# Substitutions in a minibinder against UPF0102 protein C0603_09020

Target, the bacterial UPF0102 protein C0603_09020: MSLLFGNKGEKKATDFLKKKGYKLLDKNYRCKYGEIDIIMEIGDILVFIEVKARSSEKYGLGYESVTTSKQEKLLKTAQTYMSENGERAARFDVVSIDGDKITHIENAF

Starting binder, a 71-residue minibinder: MSEAERFVAYHREGGQFSVTDYVRFERLLRTATPEEARALREVVEEQLEKKIAHVRREERRGLGLDDEEEQ

The two are predicted to dock like this:
Amino acid sequence: MSLLFGNKGEKKATDFLKKKGYKLLDKNYRCKYGEIDIIMEIGDILVFIEVKARSSEKYGLGYESVTTSKQEKLLKTAQTYMSENGERAARFDVVSIDGDKITHIENAF
Amino acid sequence: MSEAERFVAYHREGGQFSVTDYVRFERLLRTATPEEARALREVVEEQLEKKIAHVRREERRGLGLDDEEEQ
Repeated sequence: MSLLFGNKGEKKATDFLKKKGYKLLDKNYRCKYGEIDIIMEIGDILVFIEVKARSSEKYGLGYESVTTSKQEKLLKTAQTYMSENGERAARFDVVSIDGDKITHIENAF
Repeated sequence: MSEAERFVAYHREGGQFSVTDYVRFERLLRTATPEEARALREVVEEQLEKKIAHVRREERRGLGLDDEEEQ
């Protein structure tokens, strides 16, 4: 059980994707290049997911938008996961959450 | 045409780009000539920038941040 289950945005994203038929493989995977919030699969496709939760208009890590440098760190982290767990067809999605509104952006990276 | 050149042409012509293509890009770099490496990096950077713009646009639409009244 991950000690990071307290993140409501990640839980909402996971639950949303499970209802769409995705299966959870890992959460908060880390390597020397960075961290990936959620790793799931749908059929034979491995799906890496970045969760962007806007904590309302007050404060938010949602303003830490993706730069190409962060994007590359995420992609290298995904590559590392696949080198450890087997290469397969894969994509990187974003799930953006604003309260109860969930936007799923497939192949975001 | 080399594999690197085909990769570059495919992605500049609007081919799909995903994490799988990034992994392939990293492999191609291992054996690329300096000219091929430059072209590979250029096209991947272009694709990453397009992805950022697309995500930002979709997030704004999903969050209702578009100003349709003013435009």

The site spans a helical face of the target (Q71, E72, L75, K76, Q79), neighbouring strand residues (F48, K52, A90 to F92, S96, I105) and the C-terminal loop (E106 to F109). Binder helix 2 lies against target L75, Q79 and A90, and the loop leading into it reaches target N107. Binder helix 3 runs from target Q71 past the C-terminal loop and onto the strands.

All structures and outcomes here are predictions from a structural model and have not been checked by experiment. Each variant is built on the current lead, the best design up to that point, and is compared with it. Substitutions always refer to the binder.

## The loop before helix 2 and the middle of helix 3

The first variant combines F17M, K51Q and I52A. Binder F17 makes a backbone hydrogen bond to target N107. On helix 3, K51 hydrogen-bonds to the backbone of target N107 and rests against A108 and F109, while I52 touches target V66 and Q71. The variant comes out far behind in the prediction, and the starting design stays the lead. The model cannot place this binder with confidence. Shortening adjacent side chains on helix 3 may remove too much support, but no single substitution can be blamed.

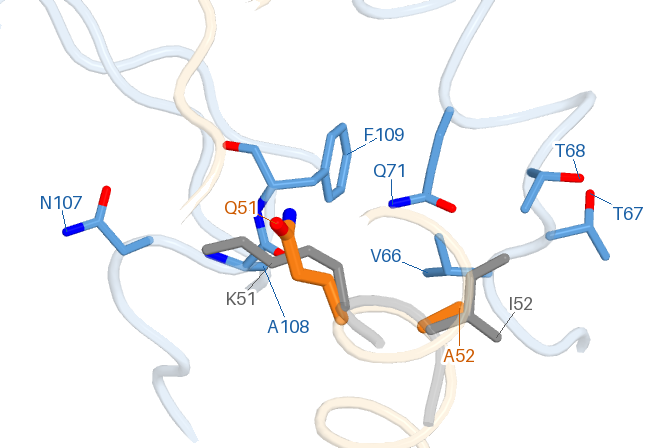
K51Q and I52A near target V66, Q71 and N107 to F109, with old side chains in gray, new ones in orange and target residues in blue. The close-ups each come from a single predicted structure, whose polar contacts are dashed; a bond that most other predictions lack is treated as absent in the text.

Next come S18Q and T20W, at the entrance to helix 2. Binder S18 only grazes target A90, N107 and F109, and T20 hydrogen-bonds to the backbone of target A90. By the model, this variant is much less likely to bind, and it has no reliable placement. Tryptophan lacks threonine's hydroxyl and is far bulkier, so it may not fit so close to the target backbone, though the larger residue at 18 could also contribute.

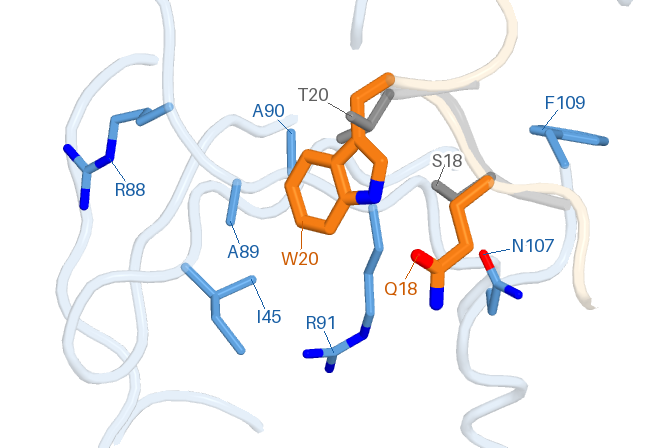
T20W and S18Q, with the variant laid onto the earlier design's pose, near target A89 to R91, N107 and F109.

H54Y changes a helix 3 residue that just brushes target I105. It comes out ahead in the prediction and becomes the current lead. Y54 lies against target I105 and A108 and hydrogen-bonds to the backbone of E106. The longer aromatic side chain probably covers a nonpolar patch that histidine hardly reaches.

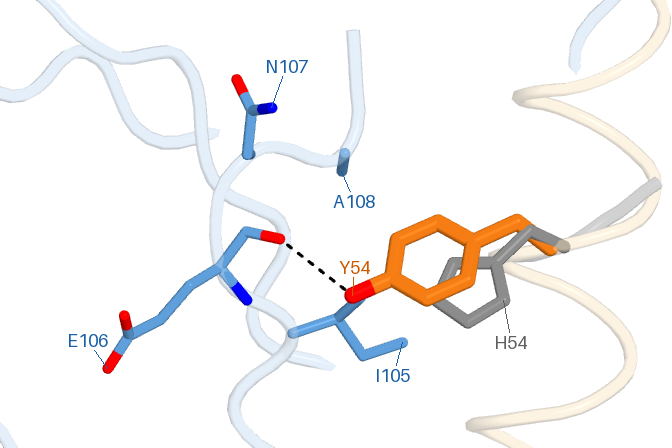
H54Y beside target I105, E106, N107 and A108.

## Along the target's helical face and strands

E26Q, I52Q and E59L are made together. On helix 2, binder E26 touches target Q79 and sits near the like charge of target E72. On helix 3, I52 contacts target V66, T67, T68 and Q71, while E59 forms a salt bridge with target K52 and a hydrogen bond with S96. The model finds this variant more likely to bind, and all three substitutions are carried forward.

Q26 keeps the contact with target Q79 without the charge repulsion. Q52 hydrogen-bonds to target T68 and Q71, and L59 trades the polar bonds for packing against target K52 and I105. Elsewhere, binder Y22 loses touch with target E72, and binder E45 with target T68. Each substitution has a plausible benefit, but their shares cannot be separated.

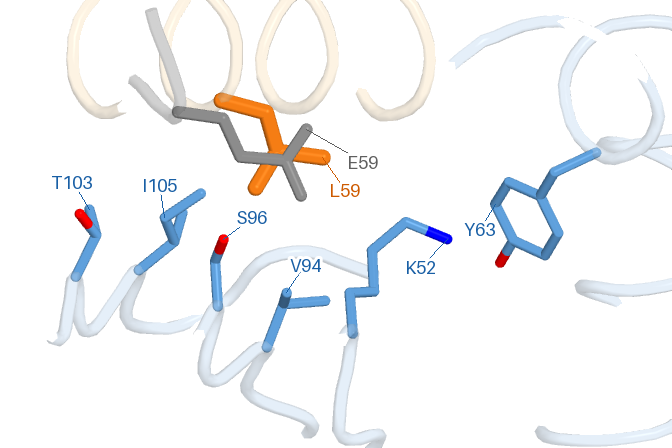
E59L among target K52, Y63, V94, S96, T103 and I105.

The next variant pairs L48E with K51M on helix 3. Binder L48 rests on target Q71 and E72, with a backbone hydrogen bond to Q71, and K51 still bonds to the backbone of target N107 beside A108 and F109. The pair falls far behind in the prediction, with no dependable binding arrangement. Glutamate would bring a negative charge next to target E72, and methionine cannot donate lysine's hydrogen bond. Either could account for the result.

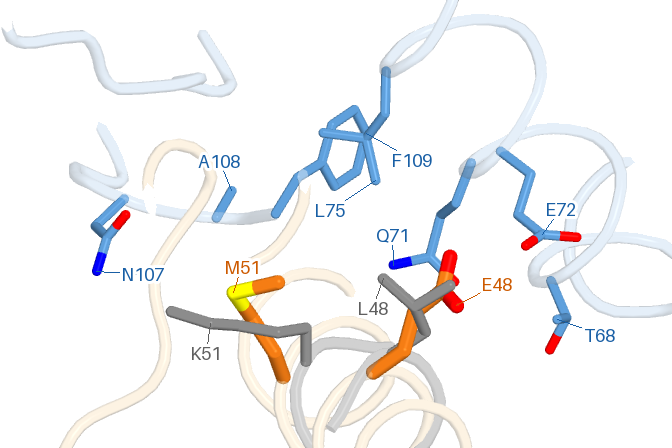
K51M and L48E, with the variant laid onto the earlier design's pose, near target Q71, E72 and N107 to F109.

Q52E and Y54K put charges on the same helix, where Q52 hydrogen-bonds to target T68 and Q71 and Y54 lies on target I105. This variant is far less likely to bind, by the model, and is dropped. E52 only skims target V66, T67 and Q71. K54 bonds to the backbone of target E106 but gives up the packing on I105, and binder Q26 loses target Q79. Glutamate lacks glutamine's hydrogen-bond donor and lysine lacks tyrosine's flat ring, so both substitutions may weaken the fit.

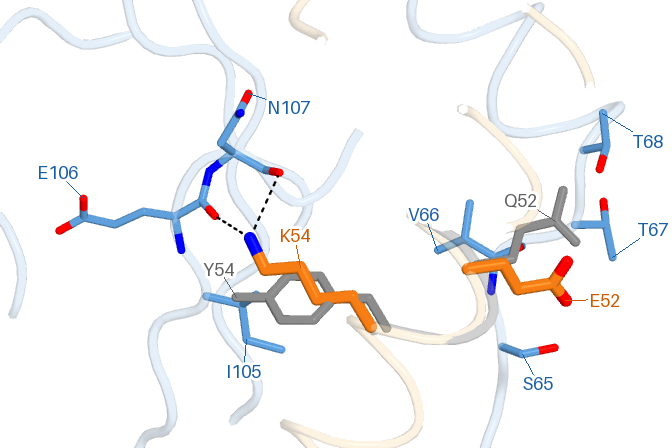
Q52E and Y54K near target V66 to T68 and I105 to N107.

Y22L replaces the helix 2 tyrosine that lies against target L75 and K76. On its own, it puts the design far behind in the prediction, and the model no longer settles on a placement. Leucine is also hydrophobic, so the position seems to need something more, perhaps the reach and broad face of the aromatic ring.

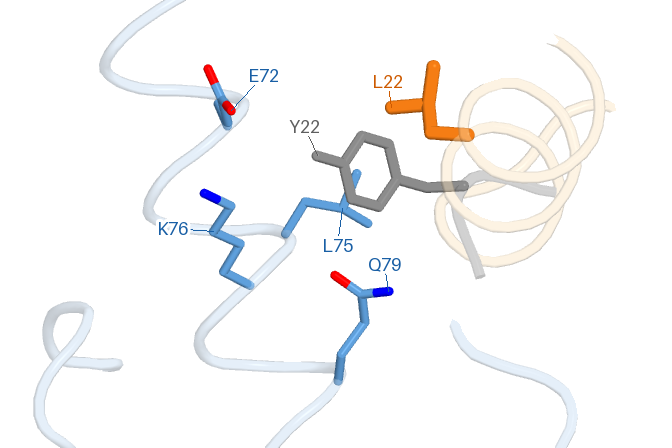
Y22L beside target E72, L75, K76 and Q79.

## Around target N107 and K101

Q16D and F17L both lie in the loop before helix 2. Binder Q16 makes only glancing contact with target N107, while F17 bonds to that residue through its backbone. The variant comes out behind the current lead in the prediction. D16 gains a hydrogen bond to target N107, but L17 loses the backbone bond and just grazes target F109. Binder Y22 also loses target K76. The phenylalanine side chain may help hold the loop in its bonding shape, although this pair does not isolate that effect.

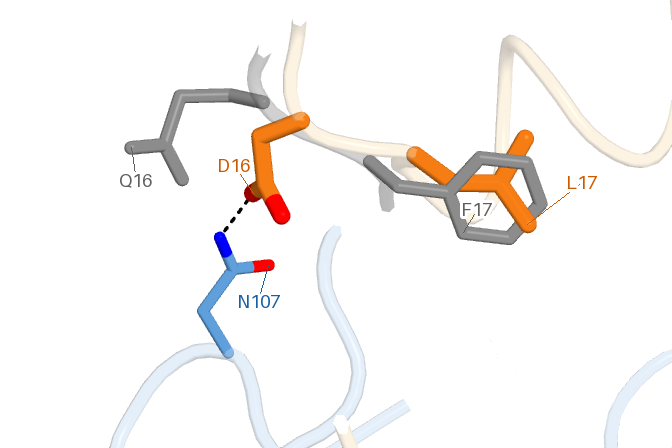
F17L and Q16D near target N107.

Q16E is then combined with G62A. Binder Q16 again only brushes target N107, and G62, late in helix 3, makes a backbone hydrogen bond to target K101. This variant is more likely to bind, by the model, and takes over as the current lead. E16 hydrogen-bonds to target N107, while A62 keeps the K101 bond and adds packing on target T103. Binder L63 gains a backbone bond to target R54, and Y22 loses target K76. Alanine favors a helix more than glycine does and may steady this end, but the gain belongs to the pair.

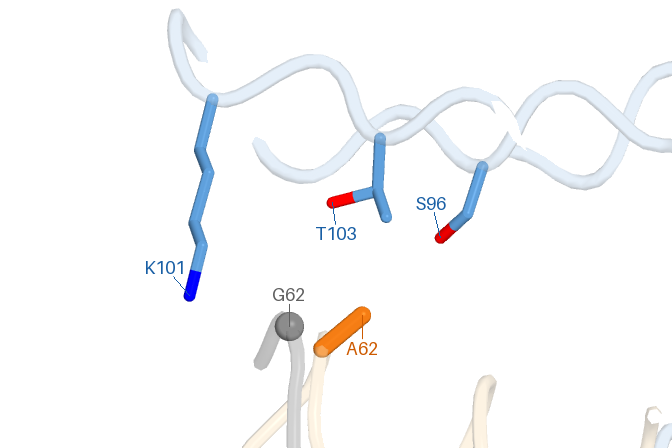
G62A near target S96, K101 and T103.

## Helix 1, the start of helix 2 and the tail

A9R changes a helix 1 position with no stable target contact. The prediction is about level, so the lead is kept. R9 finds no lasting partner either, and the return of contact between binder Y22 and target K76 brings no evident benefit.

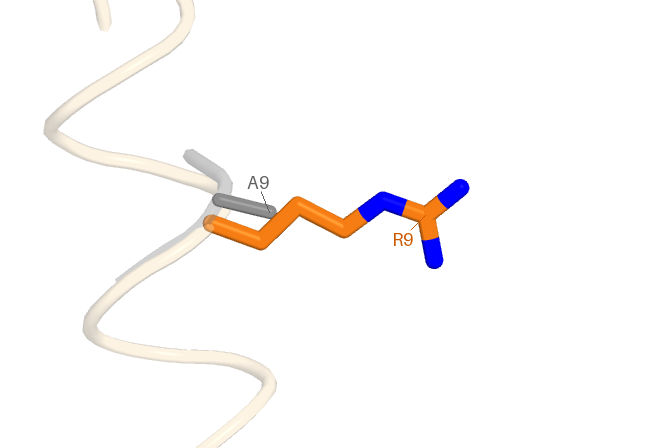
A9R, with no target residue close enough to be drawn.

T20E replaces the threonine that hydrogen-bonds to the backbone of target A90. The variant lands far behind in the prediction. E20 rests against target A89 and the bond is gone. Helix 3 is affected too: binder V55 gains target I105, but Y54 loses target A108, L59 loses target K52, and L63 loses its bond to target R54. As with the earlier tryptophan, a larger side chain without a hydroxyl seems unable to do threonine's job.

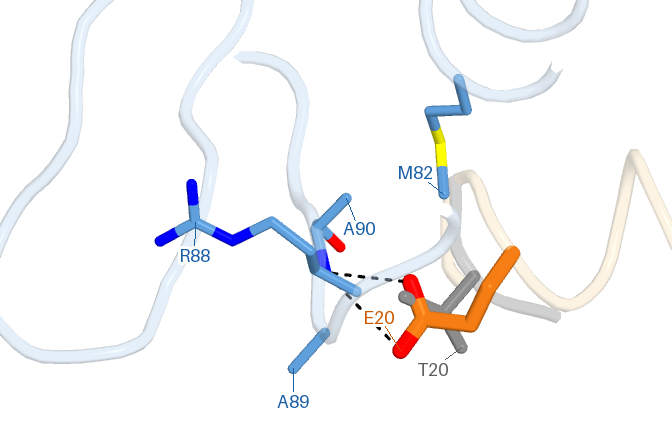
T20E near target M82, R88, A89 and A90.

R6E and F7Y on helix 1 are combined with R30K on helix 2. None of the old residues holds a steady contact with the target. By the model, the variant is about as likely to bind as the lead, which stays. The new residues also make no lasting contact. The bond from binder E16 to target N107 disappears, which suggests it is not essential.

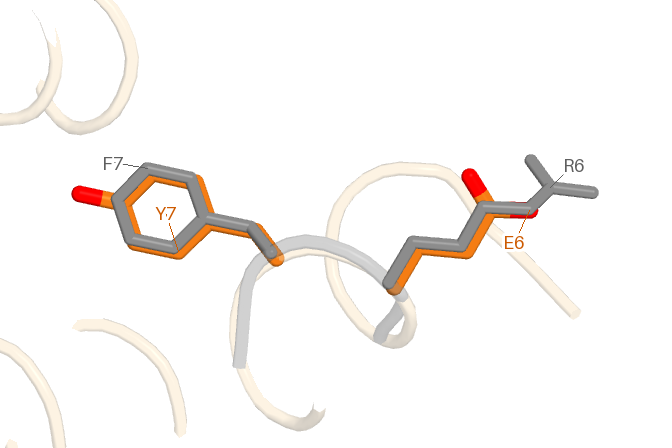
R6E and F7Y, with no target residue near enough to be shown.

V19I adds one carbon to a helix 2 side chain nestled among target F48, L75, A90, R91 and F92. The model rates the variant much less likely to bind. I19 keeps target F48, L75 and A90 but exchanges R91 and F92 for A78 and M82. Binder S18 and T20 both lose their bonds to the backbone of target A90. On helix 3, L59 loses target K52 while V55 gains target I105. The pocket probably has little spare room, so the extra bulk displaces the neighbouring hydrogen bonds.

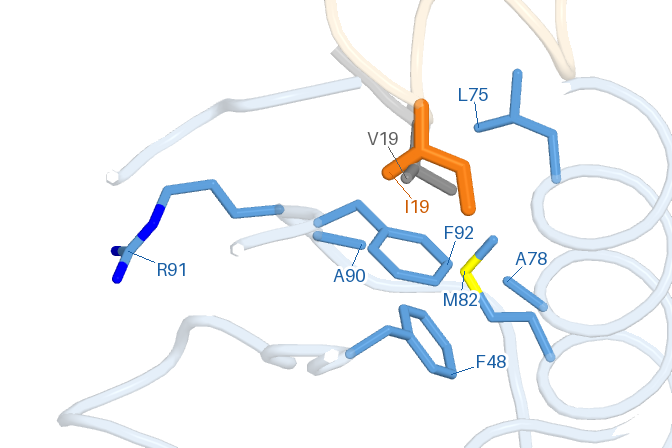
V19I among target F48, L75, A78, M82 and A90 to F92.

L65M sits in the tail after helix 3, where leucine touches target Y63. It comes out roughly even in the prediction and is not adopted. M65 has no persistent target contact, while binder Y22 regains target K76. The tail's contact with target Y63 appears to count for little.

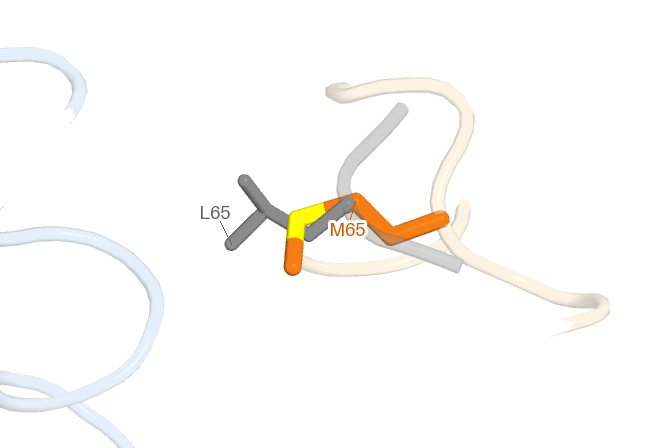
L65M, with the old binder laid onto the new pose and no target residue close enough to be drawn.

## Across helices 1, 2 and 3

V19I returns alongside K51G and L63F. Binder V19 fills the pocket at target F48 and L75, K51 bonds to the backbone of target N107, and L63 packs against target R54 and D98, with a backbone bond to R54. This combination trails far behind in the prediction and yields no trustworthy placement. V19I alone already causes a large drop. Glycine also removes the lysine's contacts and may loosen helix 3, but its effect and that of L63F remain unresolved.

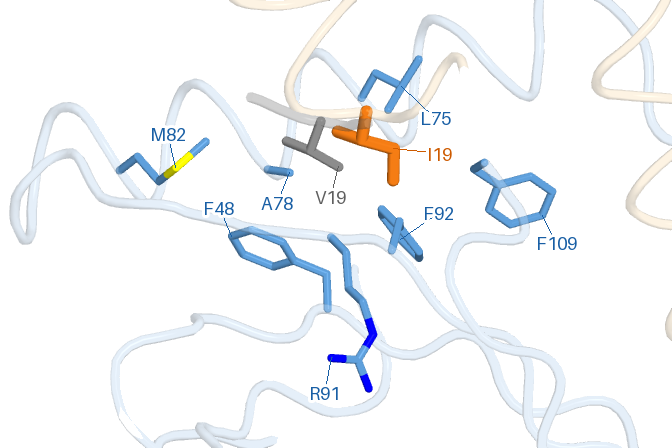
V19I, with the variant laid onto the earlier design's pose, among target F48, L75, A78, M82, R91 and F92.

A9R and R30K are now tried as a pair, at helix 1 and helix 2 positions that lack steady target contacts. The predicted likelihood of binding is essentially unchanged, and the lead stands. Neither new side chain engages the target, consistent with their earlier appearances.

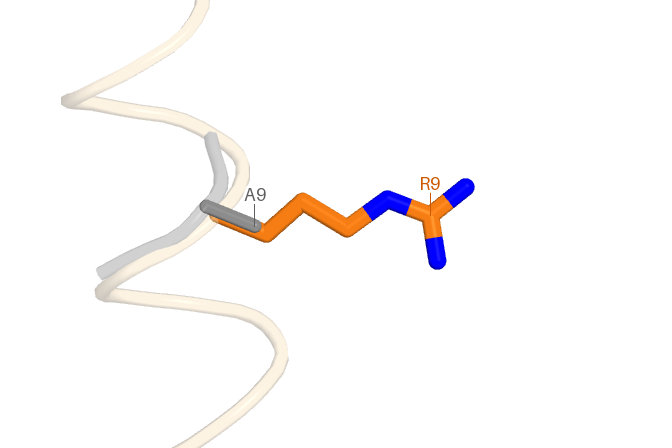
A9R, with no target residue within drawing distance.

R38A and A53R alter helix 3 at positions where neither old residue stays in touch with the target. The variant finishes about level in the prediction and is not carried forward. A38 and R53 also lie clear of the target, which probably explains why relocating the positive charge matters so little.

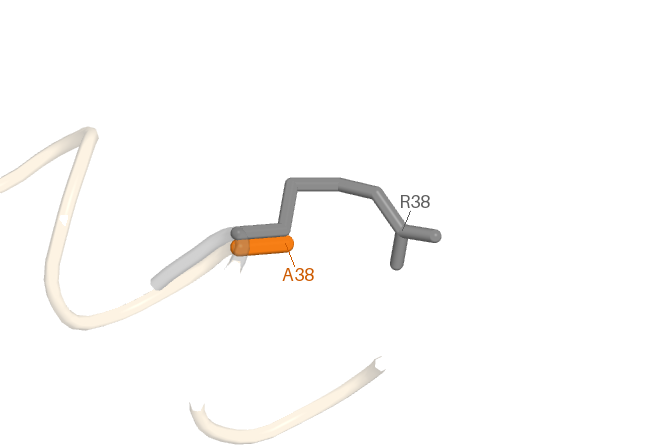
R38A, with no target residue close enough to be shown.

Y54W enlarges the helix 3 ring that covers target I105 and A108. By the model it is less likely to bind, so tyrosine stays. W54 keeps target I105 but loses A108. Binder L63 loses its bond to target R54, while Q52 gains a bond to the backbone of target T67 and packing on Q71, and Y22 regains target K76. The larger ring may fit the patch less well and shift the helix.

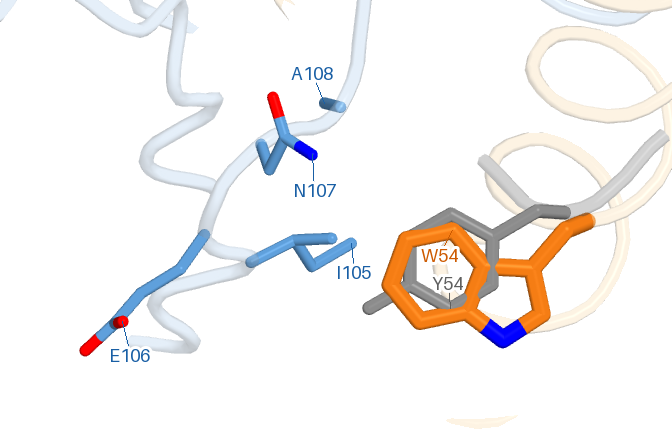
Y54W beside target I105, E106, N107 and A108.

## The whole interface

The best design carries Q16E, E26Q, I52Q, H54Y, E59L and G62A. It comes out far ahead of the starting design in the prediction, and the model is confident in its interface.

Final binder: MSEAERFVAYHREGGEFSVTDYVRFQRLLRTATPEEARALREVVEEQLEKKQAYVRRELRRALGLDDEEEQ

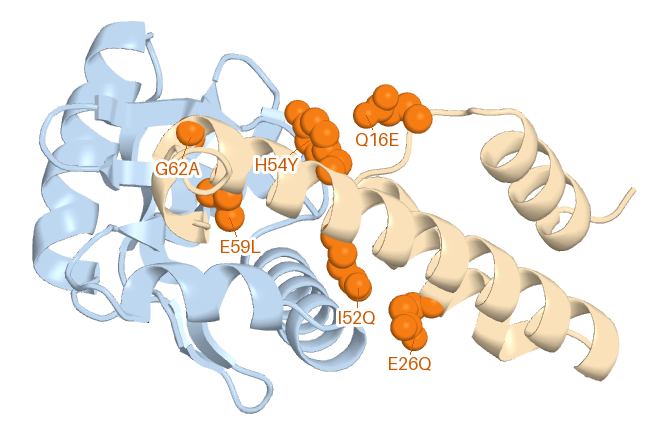
The final complex, with the target in pale blue, the binder in pale orange and the side chains that differ from the start as orange spheres.

On binder helix 2, the predictions favor a close fit: valine at 19 in the pocket around target F48 and L75, threonine at 20 bonded to the backbone of target A90, and tyrosine at 22 over target L75. Isoleucine at 19, glutamate at 20 and leucine at 22 each carry a large predicted cost.

On helix 3, they favor tyrosine at 54 over target I105 and A108, ahead of both histidine and tryptophan. Evidence from combined substitutions supports keeping L48 by target Q71 and E72, K51 at the backbone of target N107, and F17 in the binder loop. It also supports neutral glutamines at 26 and 52, leucine at 59 against target K52 and I105, alanine at 62 against target T103 and, more tentatively, glutamate at 16.

The changes tried at binder positions 6, 7, 9, 30, 38, 53 and 65 make little predicted difference. What the predictions suggest avoiding is extra bulk near target A90, negative charge facing the target's T68 to E72 stretch, and replacements that give up hydrogen bonds to the backbone of target A90 or N107.